# Side-chain swaps in a minibinder against ribonuclease H

The binder covered a surface of gammaproteobacterial ribonuclease H where a helical stretch, mixing hydrophobic and charged side chains, lies beside a strand bearing an exposed phenylalanine.

Target sequence: MSYSIYVDGAAPNNQHGCTRGGIGLVVMDEDNEIVHEESFTINRKTDNAELELLALIETLEYAEDEDVIYSDSDYCVKGFNIWMDDWKDRGWRRTDKKPVKNRQLWQQVDELSSRKYVEVFKVKAHSGIEGNERADLLAVEAATE

Starting minibinder, 63 residues: SLREGIRGPAALRIGRVARVMLEAGSTKDDVLDYLRAAQDFSAYWSEQDRRDIAELIARVEAR

Here is the predicted structure of the unmutated complex.
Amino acid sequence: MSYSIYVDGAAPNNQHGCTRGGIGLVVMDEDNEIVHEESFTINRKTDNAELELLALIETLEYAEDEDVIYSDSDYCVKGFNIWMDDWKDRGWRRTDKKPVKNRQLWQQVDELSSRKYVEVFKVKAHSGIEGNERADLLAVEAATE
Amino acid sequence: SLREGIRGPAALRIGRVARVMLEAGSTKDDVLDYLRAAQDFSAYWSEQDRRDIAELIARVEAR
Repeated sequence: MSYSIYVDGAAPNNQHGCTRGGIGLVVMDEDNEIVHEESFTINRKTDNAELELLALIETLEYAEDEDVIYSDSDYCVKGFNIWMDDWKDRGWRRTDKKPVKNRQLWQQVDELSSRKYVEVFKVKAHSGIEGNERADLLAVEAATE
Repeated sequence: SLREGIRGPAALRIGRVARVMLEAGSTKDDVLDYLRAAQDFSAYWSEQDRRDIAELIARVEAR
């Protein structure tokens, strides 16, 4: 049996960074019933990109073989499916020789995803996808409560 | 290749993401942006994978 796992990160007032962020994780079964929810508060200076990536990491830790992960983050989806192969080939350096942003977190993603078969797909934010909207709500609540 | 490991061939993975984007209501332009971003890294792909993604782009453009 495979599960669909929706993930989101939120950083209220992120124009200049923030000191509190949230992560939401929603697990749905093949009948589209929510069977598990988690949220995490990140109490330190952070930003949306880091939170989305931390959310992906929490989800990869939860996921089992053949689970499917959904994210509305272009950053996470492109990183997981496109950029990470190139970064690994280059020893985790960008083409301009600068370090890959969030390199250590991306290395955790690589390690976790090497142990199990999981997919990371893109969904459109705010488009009526129940799991995505629920994960967003959990993330916002964790960041503000 | 070694980069494919447990995750499988790049074109299949990238194609599945694009299909899910379409099914979940992403616009044609968003799907094309994703596929073209993936093509920027096609030096690591087989010739068949490059052809498969180019064909997928053409099919999405024709929609």

At the start, the binder's first helix reached from target N81 and D85 to the strand residues E119, F121 and K122. Its second helix lay against target K78, I82, W83 and D86. All structures and outcomes here were computed from predicted interfaces, not measured. Each round made one or two swaps in the template, meaning the best design up to that point.

## Round 1: V20R+Y34F

In the prediction, V20R+Y34F looked like a step backward. In the first helix, arginine kept valine's contact with target F121 and added a salt bridge to E119, but binder R16 stopped packing against that glutamate. In the second helix, F34 kept target I82 and exchanged K78 for V77 and N81. The two arginines may have competed, although neither swap was isolated.

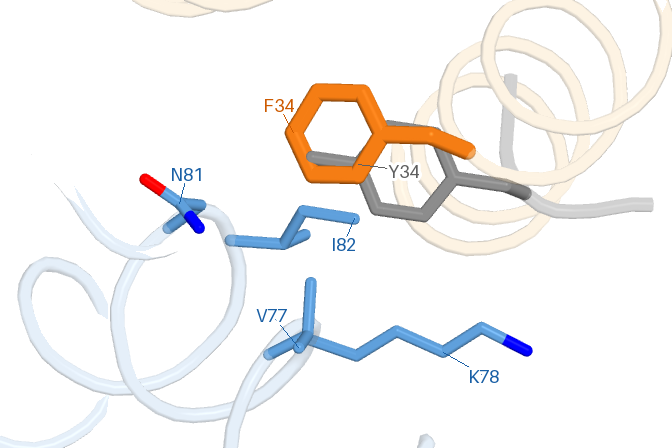
Y34F beside target V77, K78, N81 and I82, with the old side chain gray, the new one orange and target residues blue. Here and below, any dashes link polar atoms that lie close in one sampled model; some don't hold up in repeat predictions, and the text doesn't count them.

## Round 2: F41W

Relative to the template, F41W made the design a better predicted binder. This second-helix position still packed against target I82, W83 and D86, and gained a hydrogen bond to D86. Binder Y44 lost its own bond to D86 and met target R90. Tryptophan offers a broad ring with an NH donor, which plausibly suited a hydrophobic patch edged by an acid. The variant became the template.

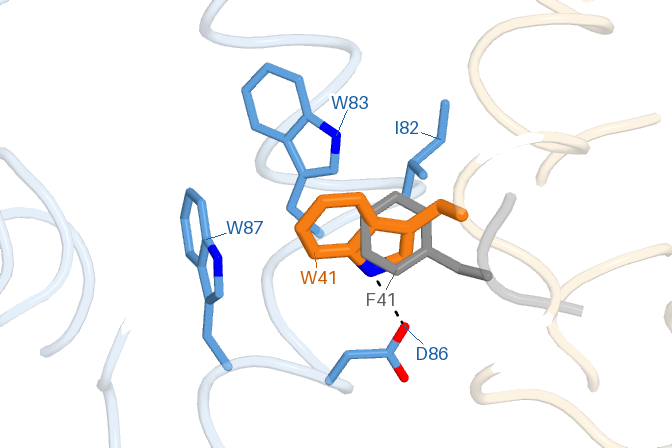
F41W with target I82, W83, D86 and W87.

## Round 3: V20F

With V20F, predicted binding went down. Valine had touched only target F121, whereas phenylalanine also reached Y70 and V123, and binder A37 met target K78. These added contacts did not explain the decline, and valine stayed.

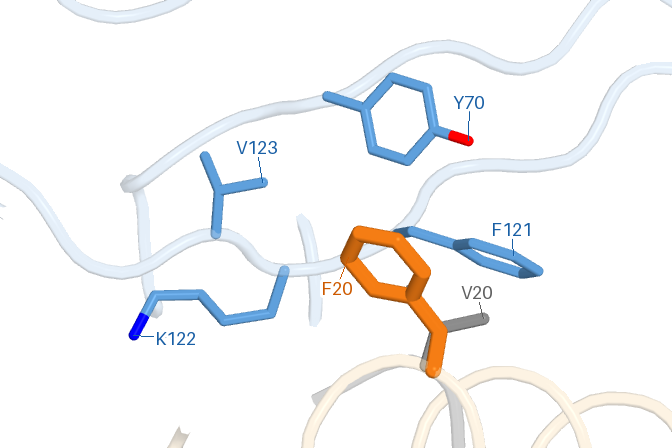
V20F among target Y70, F121, K122 and V123.

## Round 4: Y44G+W45Y

Y44G+W45Y was predicted to bind far worse than the template. In the loop after the second helix, glycine gave up tyrosine's packing against target D86 and R90. W45 had only grazed target I82 and D86, while Y45 hydrogen-bonded to the I82 backbone. The binder shifted and its R7 lost a salt bridge to target D85, suggesting that the loop had helped position it.

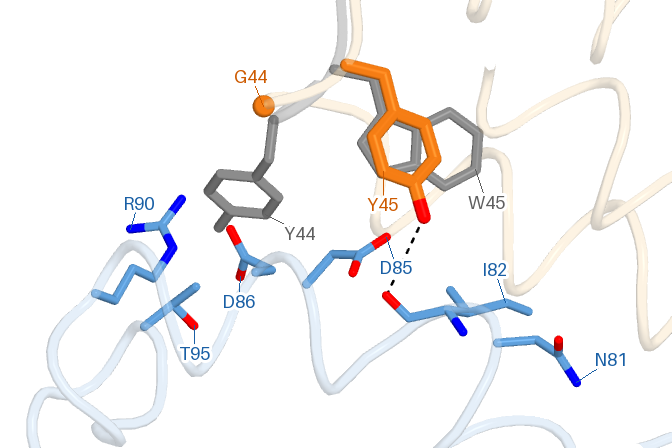
Y44G+W45Y near target I82, D85, D86 and R90.

## Round 5: I6R+Y44G

The calculation placed I6R+Y44G below the template. In the binder's opening loop, R6 kept isoleucine's contact with target Y117, formed a salt bridge with D65, and met K116 through packing and a backbone hydrogen bond. G44 again gave up target D86 and R90, and binder R13 stopped packing on target N81. The new polar contacts may have been too exposed to repay those losses.

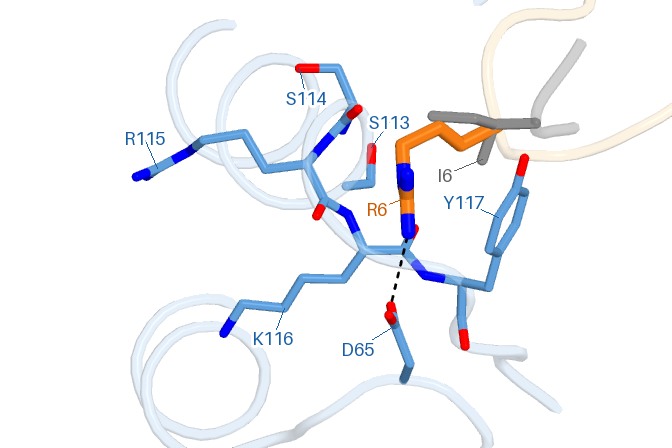
I6R with target D65, K116 and Y117.

## Round 6: K28S+W41R

As modelled, K28S+W41R looked like a large step backward, and the binder could not be placed reliably. K28, in the second helix, had made no lasting target contact, whereas W41 had covered target I82, W83 and D86. Replacing that ring with a flexible, charged chain was the likelier cause, though serine might also have weakened the helix.

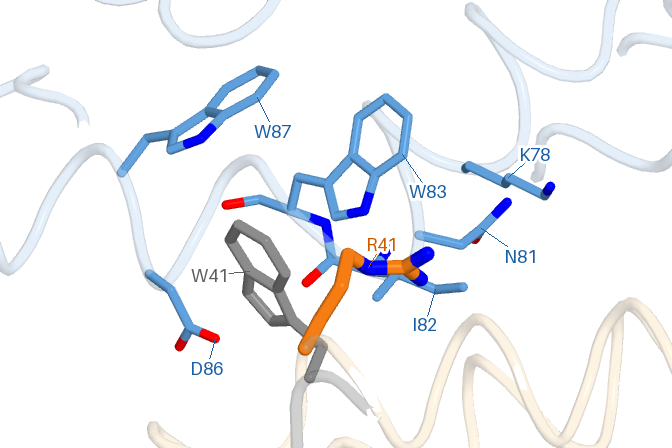
W41R laid onto the earlier design's pose, near target I82, W83, D86 and W87.

## Round 7: Y34F+Y44G

Y34F+Y44G made the design a far poorer predicted binder than the template. Position 34 kept target I82 but lost K78, and position 44 lost D86 and R90. The binder moved, and its R7 released both the target F80 backbone and D85. Trimming two contact points together may have loosened the whole arrangement.

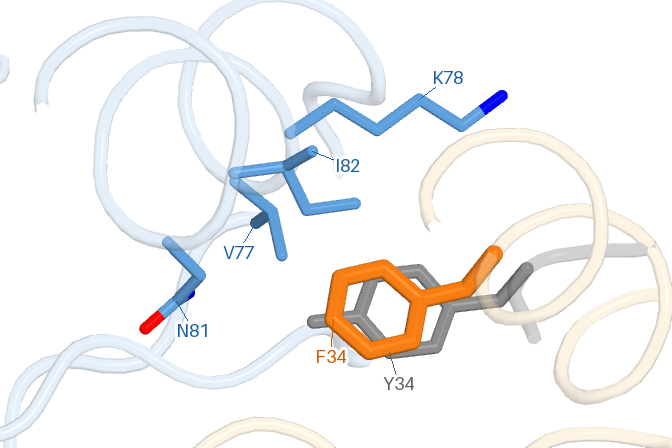
Y34F with target V77, K78, N81 and I82.

## Round 8: A10K+Y44G

For A10K+Y44G, computed binding went up. A10, in the first helix, had had no steady partner, but lysine formed salt bridges with target D85 and D86. Binder A37 gained packing on target K78, and binder W45 on target I82. Against this, G44 lost target D86 and R90, and binder R7 lost its bonds to target F80 and D85. A positive charge beside two acids plausibly outweighed the losses, though lysine was not tested alone. Both swaps entered the template.

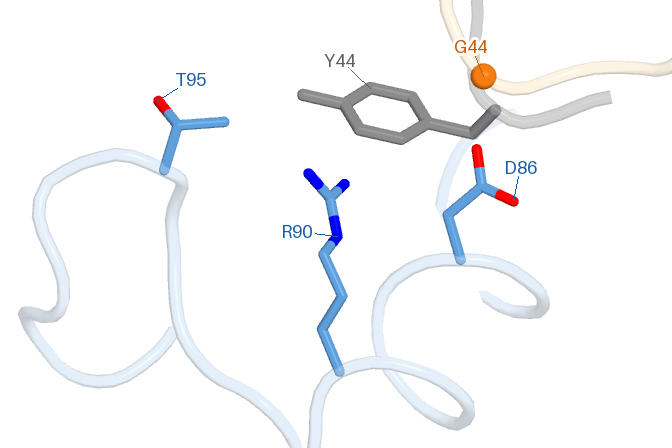
Y44G near target D86, R90 and T95.

## Round 9: R16Y+W41D

Relative to the new template, R16Y+W41D was expected to bind far worse, and no trustworthy pose emerged. R16, in the first helix, had paired with target E119. W41 had packed against target I82, W83, D86 and W87, with hydrogen bonds to D86 and the I82 backbone. Tyrosine could not replace a salt bridge, and aspartate probably brought repulsion from D86 as well as lost packing.

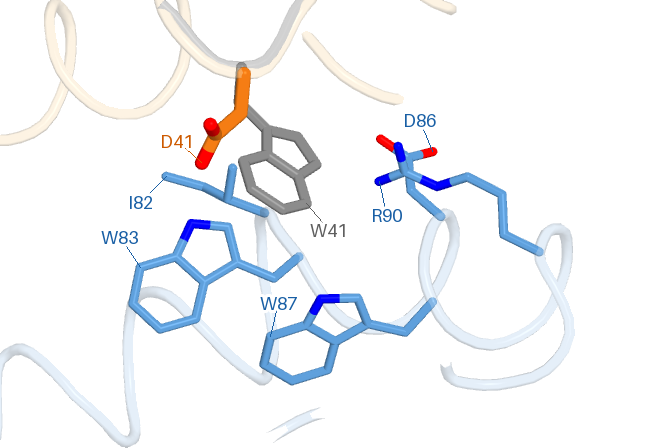
W41D laid onto the earlier design's pose, beside target I82, W83, D86 and W87.

## Round 10: V17L

With V17L, modelled binding fell sharply. Valine in the first helix had rested on target N81 and F121, while leucine touched V77 and F121. Binder Y34 traded target I82 for D74 and V77, W41 lost its bond to the I82 backbone, and K10 lost target D85. One extra carbon apparently disturbed several neighbors, which suggested a closely fitted site.

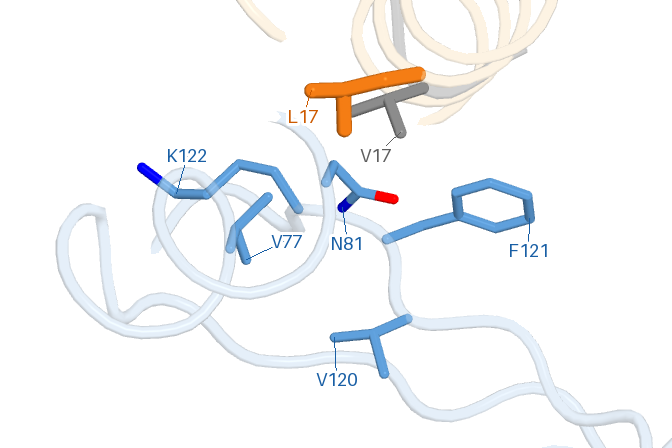
V17L among target V77, N81 and F121.

## Round 11: R16G+V17E

The prediction ranked R16G+V17E far below the template. Glycine removed the packing and salt bridge with target E119. E17 still touched target N81 and F121, but put a carboxylate where valine had been nonpolar. Binder I14 lost target I82 and K10 lost D85, although D33 gained a bridge to target K78. Burying a charge and placing glycine in a helix could both have been costly.

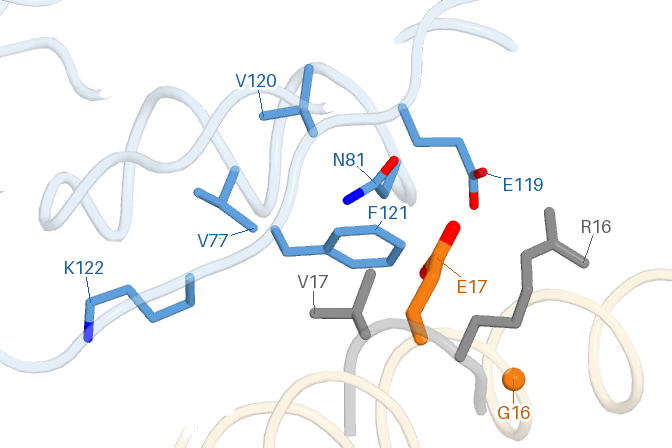
R16G+V17E with target N81, E119 and F121.

## Round 12: S26L+W41M

S26L+W41M looked like a major setback in the model. Loop residue S26 had only brushed target K124, while leucine packed along K122, V123 and K124. M41 retained target I82, W83 and D86 but lost W87 and both hydrogen bonds, and binder W45 came off target I82. The extra packing at the edge seemingly could not replace what tryptophan had supplied.

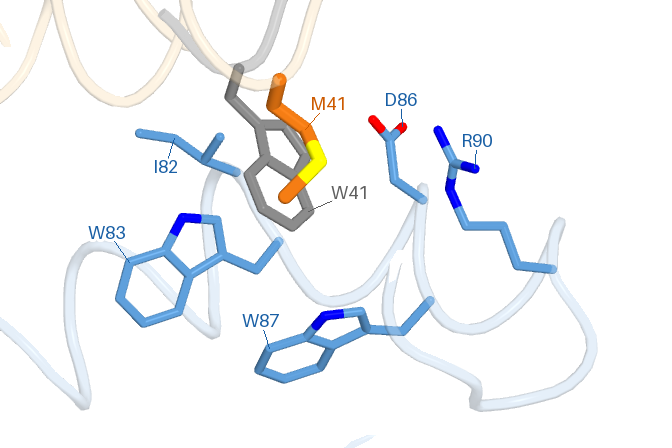
W41M against target I82, W83, D86 and W87.

## Round 13: A38V

A38V made the design a much poorer predicted binder, with no dependable placement on the target. Alanine in the second helix had sat directly against target I82. Valine's two additional methyl groups probably did not fit there, and its branched side chain is also less suited to a helix.

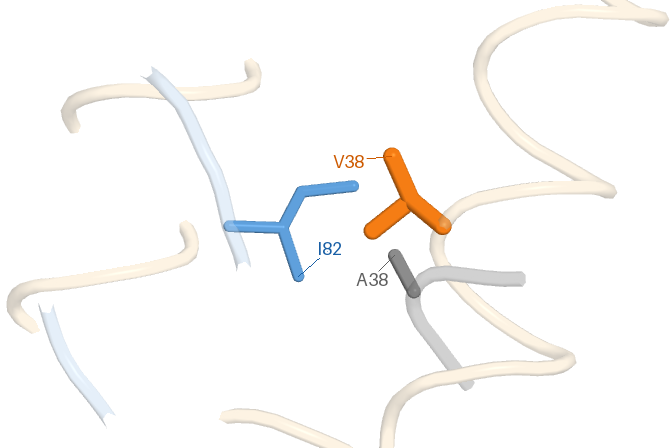
A38V beside target I82.

## Round 14: R13E+V20L

For R13E+V20L, predicted binding dropped steeply, and the complex became uncertain. In the first helix, R13 had bonded to the target N81 backbone and paired with D85, while V20 had touched target F121. Reversing the charge beside D85 was probably repulsive, although the larger leucine may have contributed.

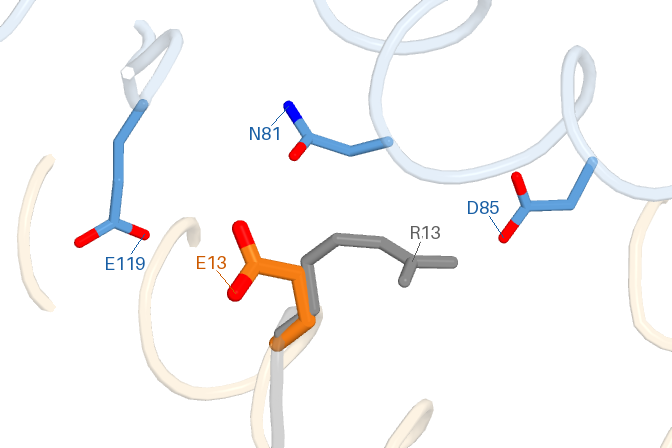
R13E laid onto the earlier design's pose, with target N81, D85 and E119.

## Round 15: D30E+W41A

D30E+W41A was predicted to bind worse than the template. In the second helix, E30 preserved the salt bridge to target K124, but A41 only skimmed I82 and W83. The binder shifted, its K10 losing target D86 and its R13 losing N81, while its opening loop picked up target D85 and Y117. The missing ring seemed a likelier cause than the longer acid.

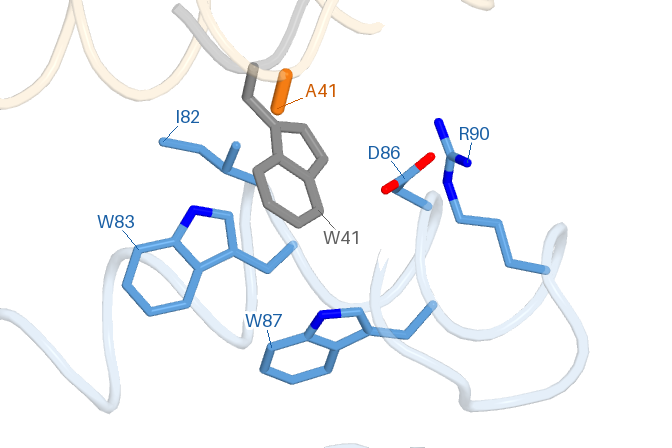
W41A with target I82, W83, D86 and W87.

## Round 16: I14V+V17T

With I14V+V17T, computed binding fell a long way. Shortening first-helix residue 14 reduced its packing on target I82 to a glancing contact. T17 kept target F121 but lost N81. Binder K10 also lost target D85, and R13 its bond to the N81 backbone. Both swaps removed nonpolar surface, which may have mattered despite their similar shapes.

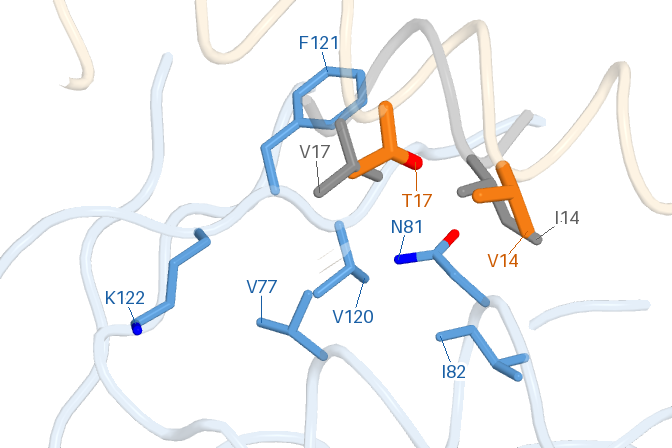
I14V+V17T near target N81, I82 and F121.

## Round 17: M21H+D30N

Modelling put M21H+D30N far below the template and gave no convincing pose. M21, in the first helix, had packed against target K122, and D30 had paired with target K124. Histidine is more polar and less pliable than methionine, and asparagine lacks aspartate's charge, so either swap could have weakened the hold on these lysines.

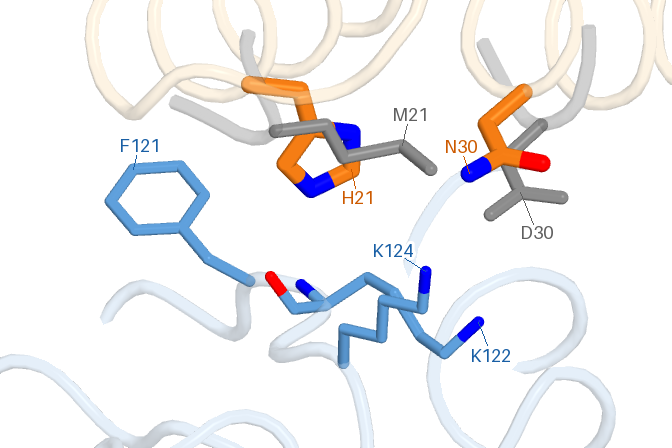
M21H+D30N with target F121, K122 and K124.

## Round 18: R3L+Y34F

In the prediction, R3L+Y34F looked like an improvement. Position 3, in the opening loop, made no steady target contact before or after. F34 kept target K78 and I82 and added V77, while binder K10 lost its bridge to target D85. Removing the hydroxyl may have suited this nonpolar patch, but Y34F had also appeared in two losing pairs, so any benefit could depend on context or come from R3L. Both swaps were carried forward.

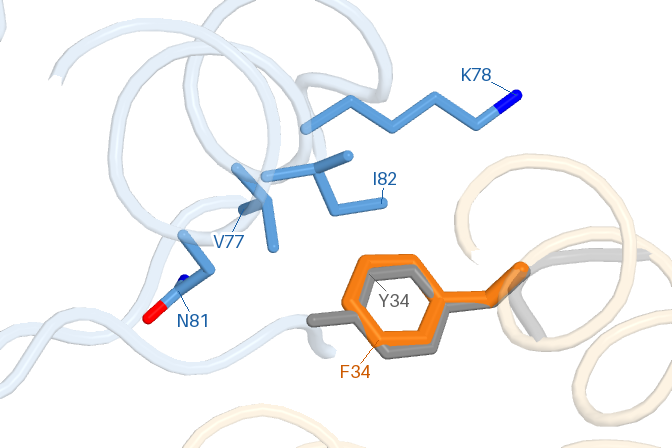
Y34F among target V77, K78, N81 and I82.

## Round 19: V20R+W41A

Relative to that template, V20R+W41A made the design a far poorer predicted binder. R20 kept target F121 and paired with E119, but binder R16 lost its own bridge to that acid. A41 scarcely reached target I82, W83 and D86, and binder W45 lost target I82. Exchanging one salt bridge for another, even with a new one from K10 to target D89, apparently did little to offset the lost ring.

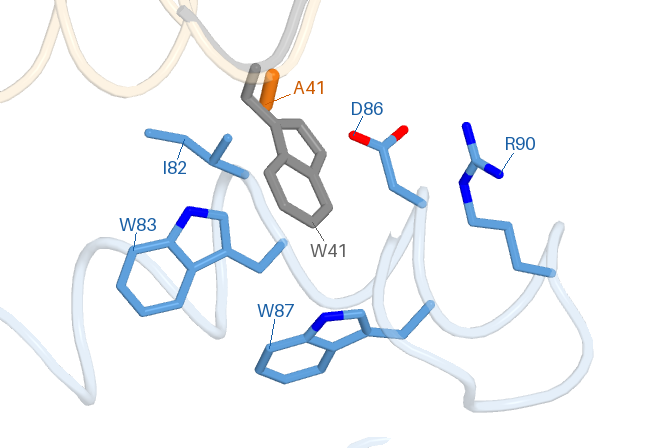
W41A beside target I82, W83, D86 and W87.

## The final template: R3L+A10K+Y34F+F41W+Y44G

The design from round 18 was the best overall. It was predicted to bind far better than the start, with a confidently modelled interface.

Final sequence: SLLEGIRGPKALRIGRVARVMLEAGSTKDDVLDFLRAAQDWSAGWSEQDRRDIAELIARVEAR

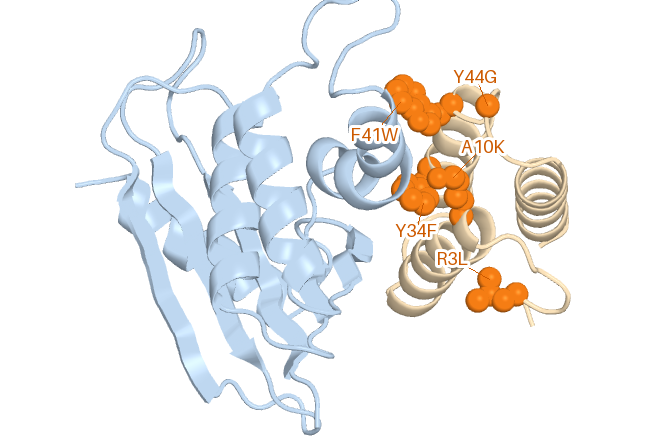
The final complex, with the target pale blue, the binder pale orange and side chains that differ from the start as orange spheres.

## What the target wants from a binder

The predictions favored close nonpolar packing around target I82, supplied by binder I14, F34, A38, W41 and W45. Single swaps gave the clearest evidence: tryptophan, combining a broad ring with a hydrogen-bond donor, surpassed phenylalanine at 41, and alanine far surpassed valine at 38. Against target F121, compact valines at 17 and 20 fared better than the larger side chains tried.

Around this core, the favored designs carried complementary charges: binder K10 and R13 by target D86 and D85, binder R16 by target E119, and binder D30 and D33 by target K124 and K78. Binder M21 added packing on target K122. Support for these was less direct, since they changed only in pairs or, for D33, not at all. Binder Y44 could be given up when A10K accompanied the swap.

The predictions argued against replacing W41, adding bulk at binder positions 17, 20 or 38, trimming nonpolar surface at 14 and 17, and facing target D85 or D86 with an acid. Extra contacts at the rim did not rescue variants that gave up packing at the center.